Interviewer: How does a nanobody grip a largely helical surface where greasy and aromatic side chains lie among charged ones? That is the problem at this site on RecU, the Holliday junction resolvase of Geobacillus thermodenitrificans.

The target is: MALKYPGGKEYRGNRLNAARQPMAADYANRGMTLEEDLNATNEYYRERGIAVVYKKPTPVQIVRVDYPKRSAAVIKEAYFRQASTTDYNGVYRGKYIDFEAKETKNKTAFPLKNFHAHQIRHMEQVMAHGGICFAILRFSVLNETYLLDAFHLIARWNEQEAGGRKSIPKREIEQYGHYIPLGYQPRIDYISVVEKVYFTV

The starting binder, numbered sequentially along its chain, is: EVQLVESGGGLVQPGGSLTLSCAASGFTISDADSAWYRQAPGKKRELVAGILPDGGTLYMDSVKGRFTISRDNAKNSVYLQMNSLRAEDTAVYYCATLPKIGKRSFYVWGQGTLVTVSS

In silico complex, binder last:
């Protein structure tokens, strides 16, 4: 079976046209985004019957729709609405899971400004109802990805709100978080980490 | 080997105080995130308070100003001081930690201790 990266992208085109060098170099230097990797990983989980996890729909307010044909509607104007929850949810082994995924170019700390108060409140409610809740944090320059339990994130967020530190040091994420192995299939095997963290007695 | 044992629950009148203890064995509690949860009859288990290895704390709104979490590293224990108790605080209280032992991590839960707030 051939391995595929998130978003269906299998290569970076750069050698057929020198005029594309800046664009192609950007693709080659940056790799796949965290979202692309997670979408591919979640598709793999669904296809193999391991877990059902999706990215939640982007909330929009539709303002104007045109009907240029009877069978086709075209959204001509819409506004993005503020998301009130985290980006991903699903079910693994009968348990609701819910998580946010963020990346940073910082090499030594993860900025807490990447999270919003509404996401933190949502995580608190998920935990209160017995759900599994965490963050997936990528240090994109280092190509390192970690799972951090929501309790740890919420505690640091609350300290920031009380005037404390505005980031979580990478060494703290290494110590109290969980490294997620990168691979081809799946690209980001976070469910294997979820299994070890939340289902092992 | 890895164990949490809660104690200190009991019957207390409204407005009273109680201190819960959580003794850890098999790991160093100051190296782990620690929390108190509670479960009232017919309700889901809910987070109450937590403490991080460096001393950072978290309290749910329902207990802020009334409950205080603390840790004694020499006794390898976490405590929950509960003041101004109300009937709605009646629950089984559980200590939980997320220790990292080697390259593995998992939630460890105690068996719980019952707190009853009643006249």
């Amino acid at each position: 079976m051939a391995l595929k990266y998130p978003g269906g992208k299998e290569y970076r085109g750069n050698r057929l046209n020198a005029a594309r060098q800046p664009m192609a170099a950007d693709y080659a230097n940056r790799g796949m985004t965290l979202e692309e990797d997670l979408n591919a990983t979640n598709e793999y989980y669904r296809e193999r019957g391991i877990a059902v996890v999706y990215k939640k729909p982007t909330p929009v307010q539709i303002v104007r729709v045109d009907y240029p044909k009877r069978s086709a509607a075209v959204i001509k104007e819409a506004y993005f609405r503020q998301a009130s929850t985290t980006d991903y949810n699903g079910v693994y082994r009968g348990k609701y899971i819910d998580f946010e995924a963020k990346e940073t170019k910082n090499k030594t700390a993860f900025p807490l400004k990447n999270f919003h108060a509404h996401q933190i409140r949502h995580m608190e409610q998920v935990m209160a109802h017995g759900g599994i809740c965490f963050a997936i944090l990528r240090f994109s320059v280092l190509n390192e990805t970690y799972l951090l339990d929501a309790f740890h994130l919420i505690a640091r967020w609350n300290e920031q709100e009380a005037g404390g530190r505005k980031s979580i040091p990478k060494r703290e994420i290494e110590q109290y978080g969980h490294y997620i192995p990168l691979g081809y299939q799946p690209r980001i095997d976070y469910i294997s980490v979820v299994e070890k963290v939340y289902f092992t007695v | 080997e890895v164990q949490l044992v809660e104690s200190g629950g009991g019957l207390v009148q409204p407005g009273g105080s109680l201190t819960l203890s959580c003794a850890a064995s098999g790991f160093t509690i100051s190296d782990a995130d620690s929390a108190w949860y509670r479960q009232a009859p017919g309700k889901k288990r809910e987070l109450v308070a937590g403490i991080l290895p460096d001393g950072g704390t978290l309290y749910m709104d329902s207990v802020k100003g009334r409950f205080t979490i603390s840790r004694d590293n020499a006794k390898n224990s976490v405590y929950l001081q509960m003041n101004s108790l109300r009937a709605e605080d009646t629950a089984v209280y559980y200590c939980a930690t997320l220790p990292k032992i080697g390259k593995r991590s998992f939630y460890v839960w105690g068996q719980g201790t019952l707190v009853t707030v009643s006249s």

Designer: All structures and binding effects here are predictions, so experiments might tell a different story.

Interviewer: What does Leu52Ile do in the binder's CDR2 loop?

Designer: Leu52 rests against target Phe151, His152, Ala155 and Arg156. The mutant outperforms the start in silico and becomes the running best. Isoleucine keeps those partners, while binder Glu46 and Leu47 gain contact with target Ala128 and Met127. Branching nearer the backbone may subtly reseat the binder.

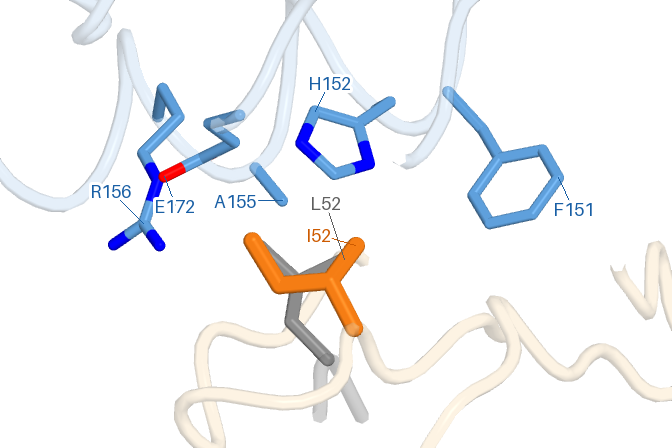
Leu52Ile beside target Phe151, His152, Ala155 and Arg156, with the old side chain gray, the new orange and target residues blue. In every panel, a dashed line is a polar contact in that particular model; only those that persist from model to model count as bonds in the text.

Interviewer: And Lys100Arg, in CDR3?

Designer: Lys100 hydrogen-bonds to the target backbone at Glu174 and Gln175. The calculation slightly favors the swap, so it stays. Arginine bonds to the backbone at Gln175 and Gly177, and its broad guanidinium group may span those carbonyls better.

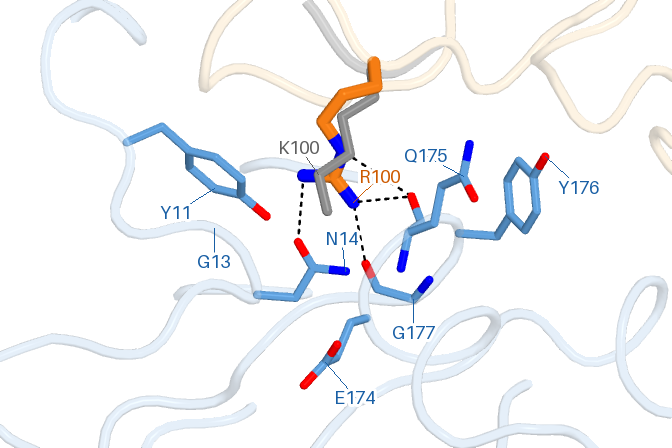
Lys100Arg with target Glu174, Gln175, Tyr176 and Gly177.

Interviewer: What about Phe106Arg, further along CDR3?

Designer: Phe106 lies against target Thr200. This mutant underperforms in silico and is dropped. Arginine touches target Thr200 and Val201, but binder Arg104 now approaches target Lys196, possibly adding repulsion.

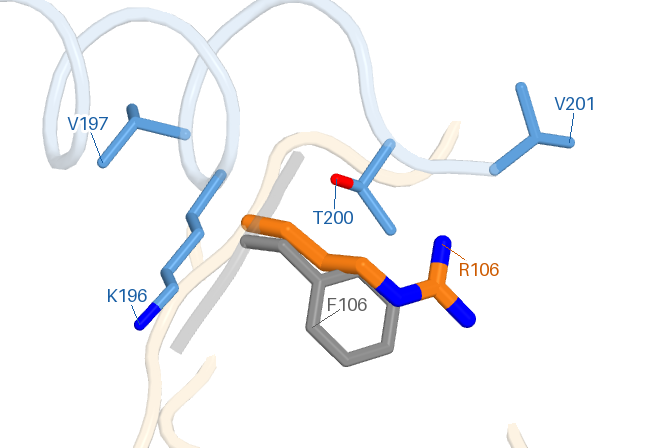
Phe106Arg near target Lys196, Val197, Thr200 and Val201.

Interviewer: And Ser105Arg/Phe106Arg together?

Designer: Ser105 only grazes target His178, Lys196 and Val197, while Phe106 meets Thr200. The pair is slightly favored by the calculation and carried forward. Arg105 hydrogen-bonds to the target's Gln175 backbone, lies along Tyr176 and His178, and bonds to His178 through its own backbone. Arg106 makes little contact and is disfavored alone, so Arg105 probably supplies the gain.

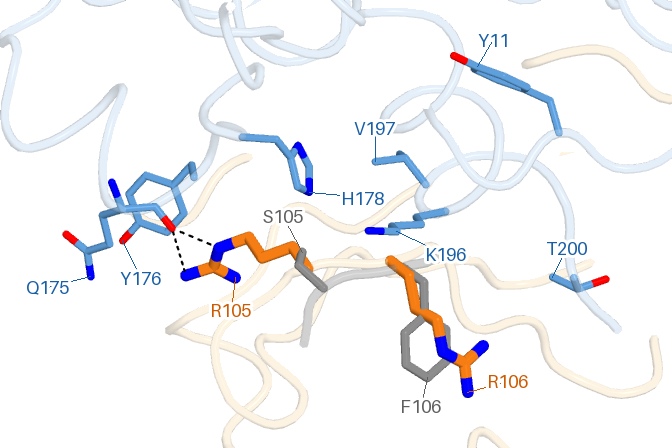
Ser105Arg/Phe106Arg with target Gln175, Tyr176, His178 and Thr200.

Interviewer: How does Ile52Leu/Arg104Ser fare?

Designer: Ile52 covers the target patch around Phe151, and Arg104, in CDR3, presses against the similarly charged target Lys196. The mutant comes out about level with the running best, which stands. Leucine keeps the patch and serine touches target His178 and Lys196, but binder Leu47 loses its backbone bond to target Met127. That loss may offset the charge relief.

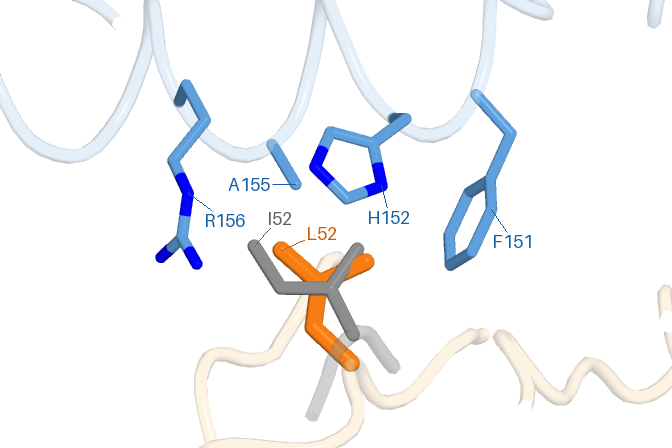
Ile52Leu among target Phe151, His152, Ala155 and Arg156.

Interviewer: What happens with Arg105Pro?

Designer: Arg105 hydrogen-bonds to target Gln175 and His178. The calculation disfavors the swap, and arginine stays. Proline merely brushes target Lys196, Val197 and Thr200. It cannot donate hydrogen bonds, and the lost bonds plausibly contribute to the setback.

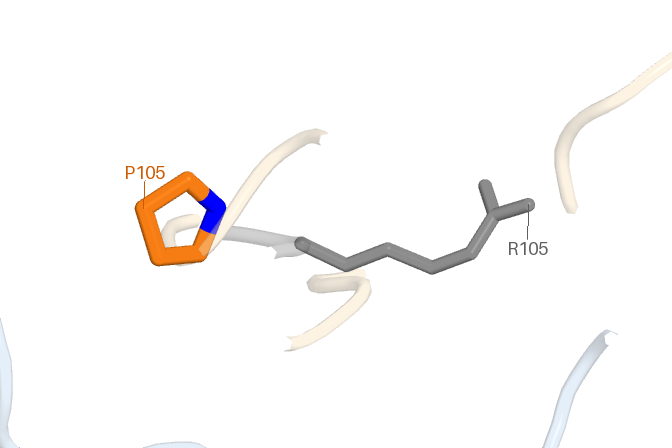
Arg105Pro, with the old binder laid onto the new pose and no target residue near enough to draw.

Interviewer: And Arg104Ser alone?

Designer: Arg104 sits against target Lys196. This mutant slightly outperforms the running best in silico and replaces it. Serine has no steady target partner, so the benefit may come from separating two positive charges.

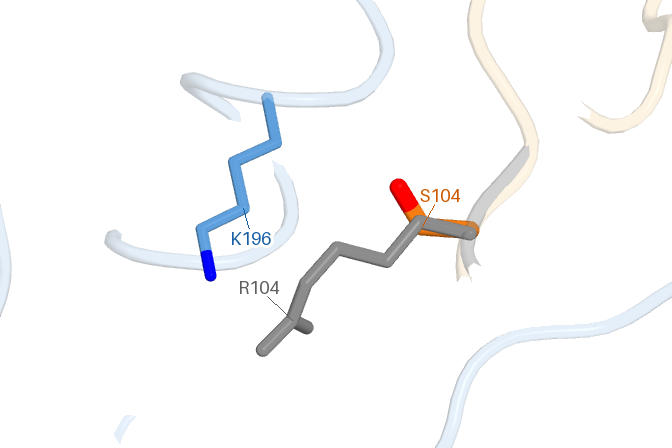
Arg104Ser beside target Lys196.

Interviewer: What about Ile52Leu/Gly56Val, both in CDR2?

Designer: Ile52 occupies the target's Phe151 patch, and the Gly56 backbone bonds to target Glu159. The calculation favors the pair, and both are kept. Leucine holds the same partners, while valine trades the hydrogen bond for contact with target Ala155. Added nonpolar packing could explain this, although neither swap is tested alone here.

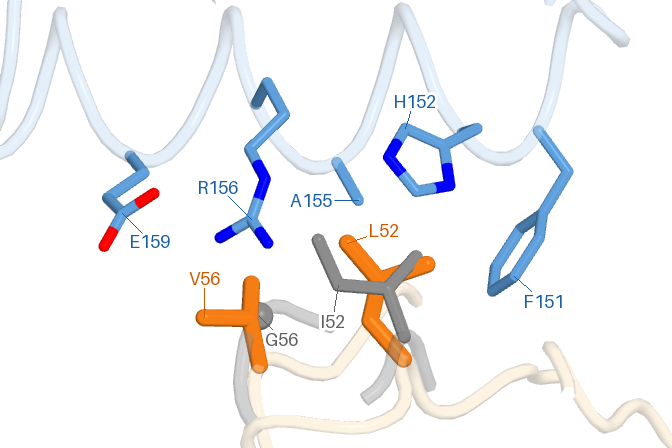
Ile52Leu/Gly56Val with target Phe151, His152, Ala155, Arg156 and Glu159.

Interviewer: How does Arg105Pro behave on this background?

Designer: Arg105 still bonds to target Gln175 and His178 and leans on Tyr176. The mutant underperforms in silico and is set aside. Proline touches target His178, and binder Arg100 gains bonds to the target backbone, apparently too little compensation.

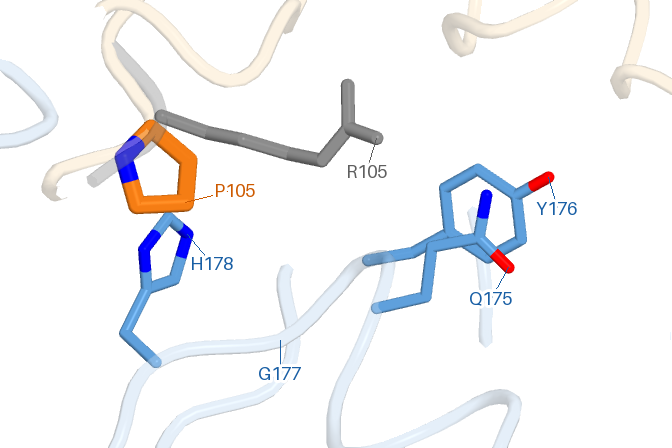
Arg105Pro with target Gln175, Tyr176, Gly177 and His178.

Interviewer: And Ser104Arg?

Designer: Ser104 scarcely reaches target His178. The calculation sees little difference, so serine remains. Arginine returns to the side of target Lys196, suggesting that any repulsion there is small or depends on context.

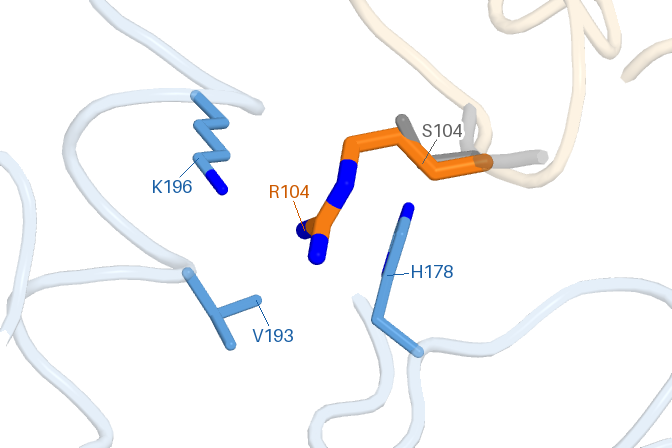
Ser104Arg near target His178, Val193 and Lys196.

Interviewer: What does Asp33Tyr do in CDR1?

Designer: Asp33 nestles against target Phe151 and His152, hydrogen-bonding to the histidine. The swap is strongly disfavored by the calculation and discarded. Tyrosine keeps Phe151 and bonds to target Asp149, but loses His152. A short carboxylate probably suits that histidine better than a bulky ring does.

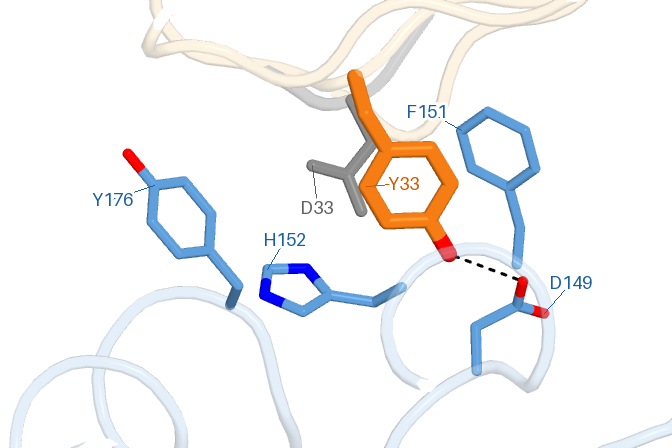
Asp33Tyr with target Asp149, Phe151, His152 and Tyr176.

Interviewer: And Gly50Trp, in CDR2?

Designer: Gly50 has only glancing contact with target Phe151. This mutant underperforms by a wide margin in silico, so glycine stays. Tryptophan reaches target Ile154, Ala155 and Asn158, but the binder shifts and its Leu52 loses target Phe151 and His152. There seems to be no room for an indole in the earlier arrangement.

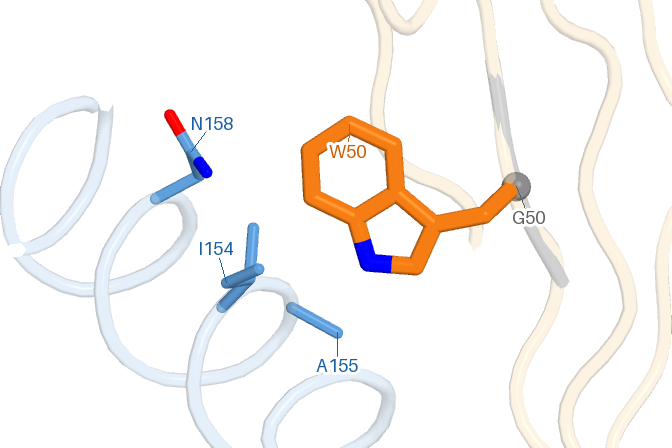
Gly50Trp near target Ile154, Ala155 and Asn158, with the old binder laid onto the new pose.

Interviewer: What about Leu52Met?

Designer: Leu52 contacts target Phe151, His152, Ala155 and Arg156. The result is roughly a tie in silico, and leucine is retained. Methionine meets the same residues, so the patch appears to accept several similarly sized nonpolar side chains.

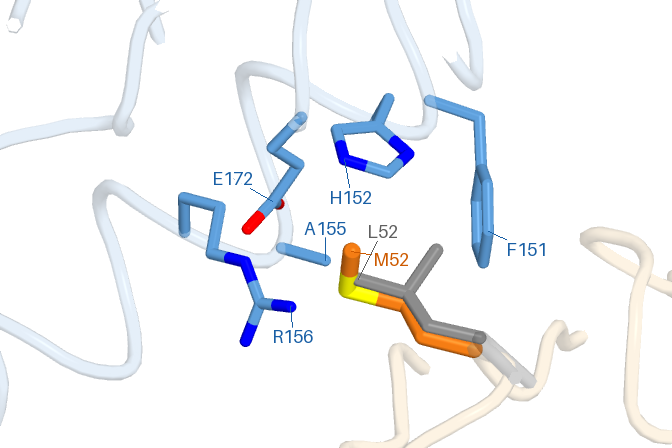
Leu52Met among target Phe151, His152, Ala155 and Arg156.

Interviewer: How does Asp33Phe fare?

Designer: Asp33 touches target Phe151 and bonds to His152. The calculation disfavors this mutant, leaving aspartate in place. Phenylalanine lies against target Asp149 and Phe151. Both aromatic replacements give up His152, which supports the inference that this contact matters.

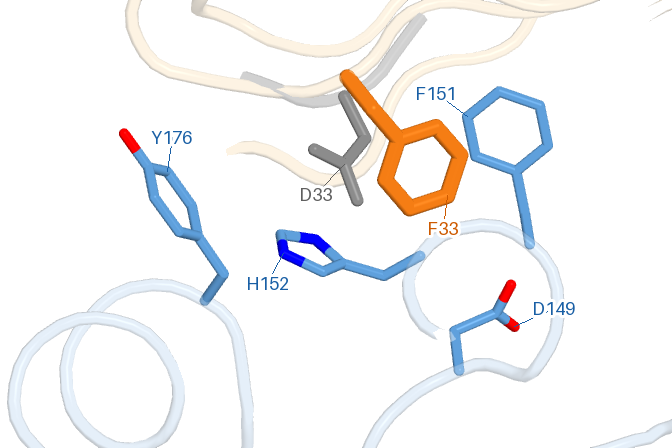
Asp33Phe with target Asp149, Phe151, His152 and Tyr176.

Interviewer: And Gly102Asp/Arg105Pro, in CDR3?

Designer: Gly102 has no lasting target contact, while Arg105 bonds to target Gln175 and His178. Together the swaps slightly outperform the running best in silico, and both are adopted. Proline rests on target Gly177 and His178, and binder Arg100 adds bonds to the target backbone at Glu174 and Gly177. Those bonds also appear with proline alone, which is disfavored, so Asp102 seems to make the difference. It has no steady partner, and the contacts do not explain its effect.

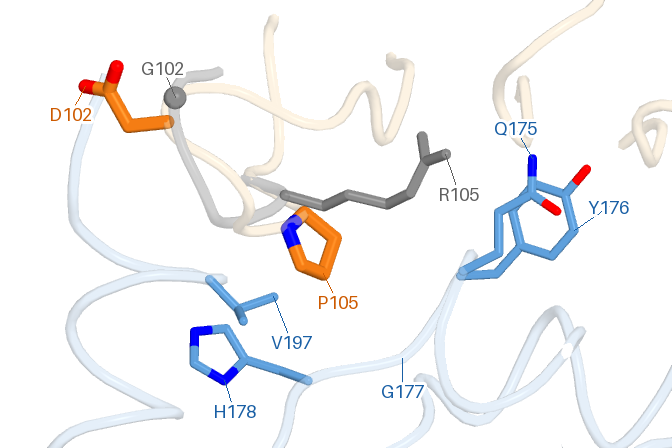
Gly102Asp/Arg105Pro with target Gln175, Tyr176, Gly177 and His178.

Interviewer: What happens with Arg100Asn?

Designer: Arg100 bonds to the target backbone at Glu174, Gln175 and Gly177. The mutant underperforms in silico and is not kept. Asparagine makes no stable contact, probably because it is too short to reach those carbonyls.

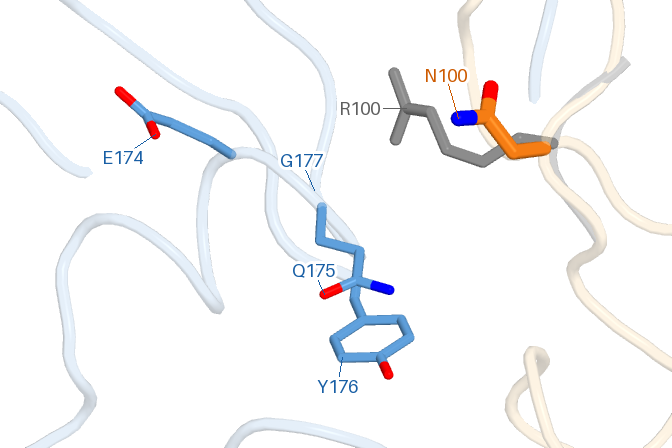
Arg100Asn with target Glu174, Gln175, Tyr176 and Gly177.

Interviewer: And Pro105Leu/Val108Phe, both in CDR3?

Designer: Pro105 sits on target Gly177 and His178, while Val108 skims target Val201. The calculation has no real preference, so the running best stands. Leucine adds target Tyr176 and phenylalanine remains peripheral, while binder Leu47 loses its backbone bond to target Met127. Gains and losses may cancel.

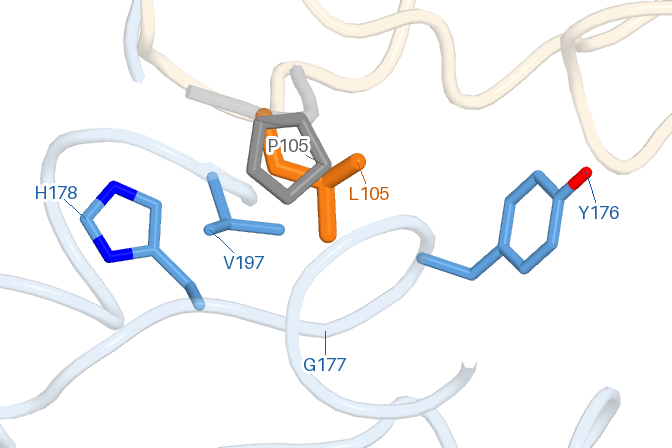
Pro105Leu near target Tyr176, Gly177, His178 and Val197.

Interviewer: Which design is best overall?

Designer: The one carrying Gly56Val/Lys100Arg/Gly102Asp/Arg104Ser/Ser105Pro/Phe106Arg, with position 52 back at leucine. It far outperforms the start in silico, and its interface is predicted with confidence.

Its sequence is: EVQLVESGGGLVQPGGSLTLSCAASGFTISDADSAWYRQAPGKKRELVAGILPDGVTLYMDSVKGRFTISRDNAKNSVYLQMNSLRAEDTAVYYCATLPRIDKSPRYVWGQGTLVTVSS

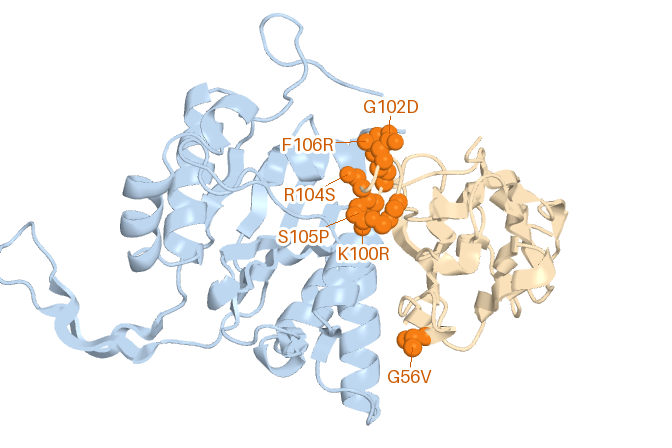
The whole final complex, with the target pale blue, the binder pale orange and side chains that differ from the start as orange spheres.

Interviewer: So what does this target want from a binder?

Designer: Along the target helix bearing Phe151 and Ala155, the predictions favor a medium-sized nonpolar side chain at binder position 52, accompanied in the best design by Val56 and Leu58. They favor aspartate at binder position 33 to meet target His152. Binder Asp54 forms a modelled salt bridge with target Arg156, Leu47 pairs backbones with target Met127, and Tyr107 bonds to target Asp149, though none of these is varied.

In CDR3, the predictions favor a long hydrogen-bond donor at position 100, preferably arginine, to reach the target backbone from Glu174 to Gly177. Binder position 105 depends on context: arginine is favored over proline unless Asp102 comes with the proline. Serine has at most a slight edge over arginine at position 104, near target Lys196.

The calculations argue against aromatic rings at binder position 33, tryptophan's bulk at 50, and a side chain as short as asparagine at 100.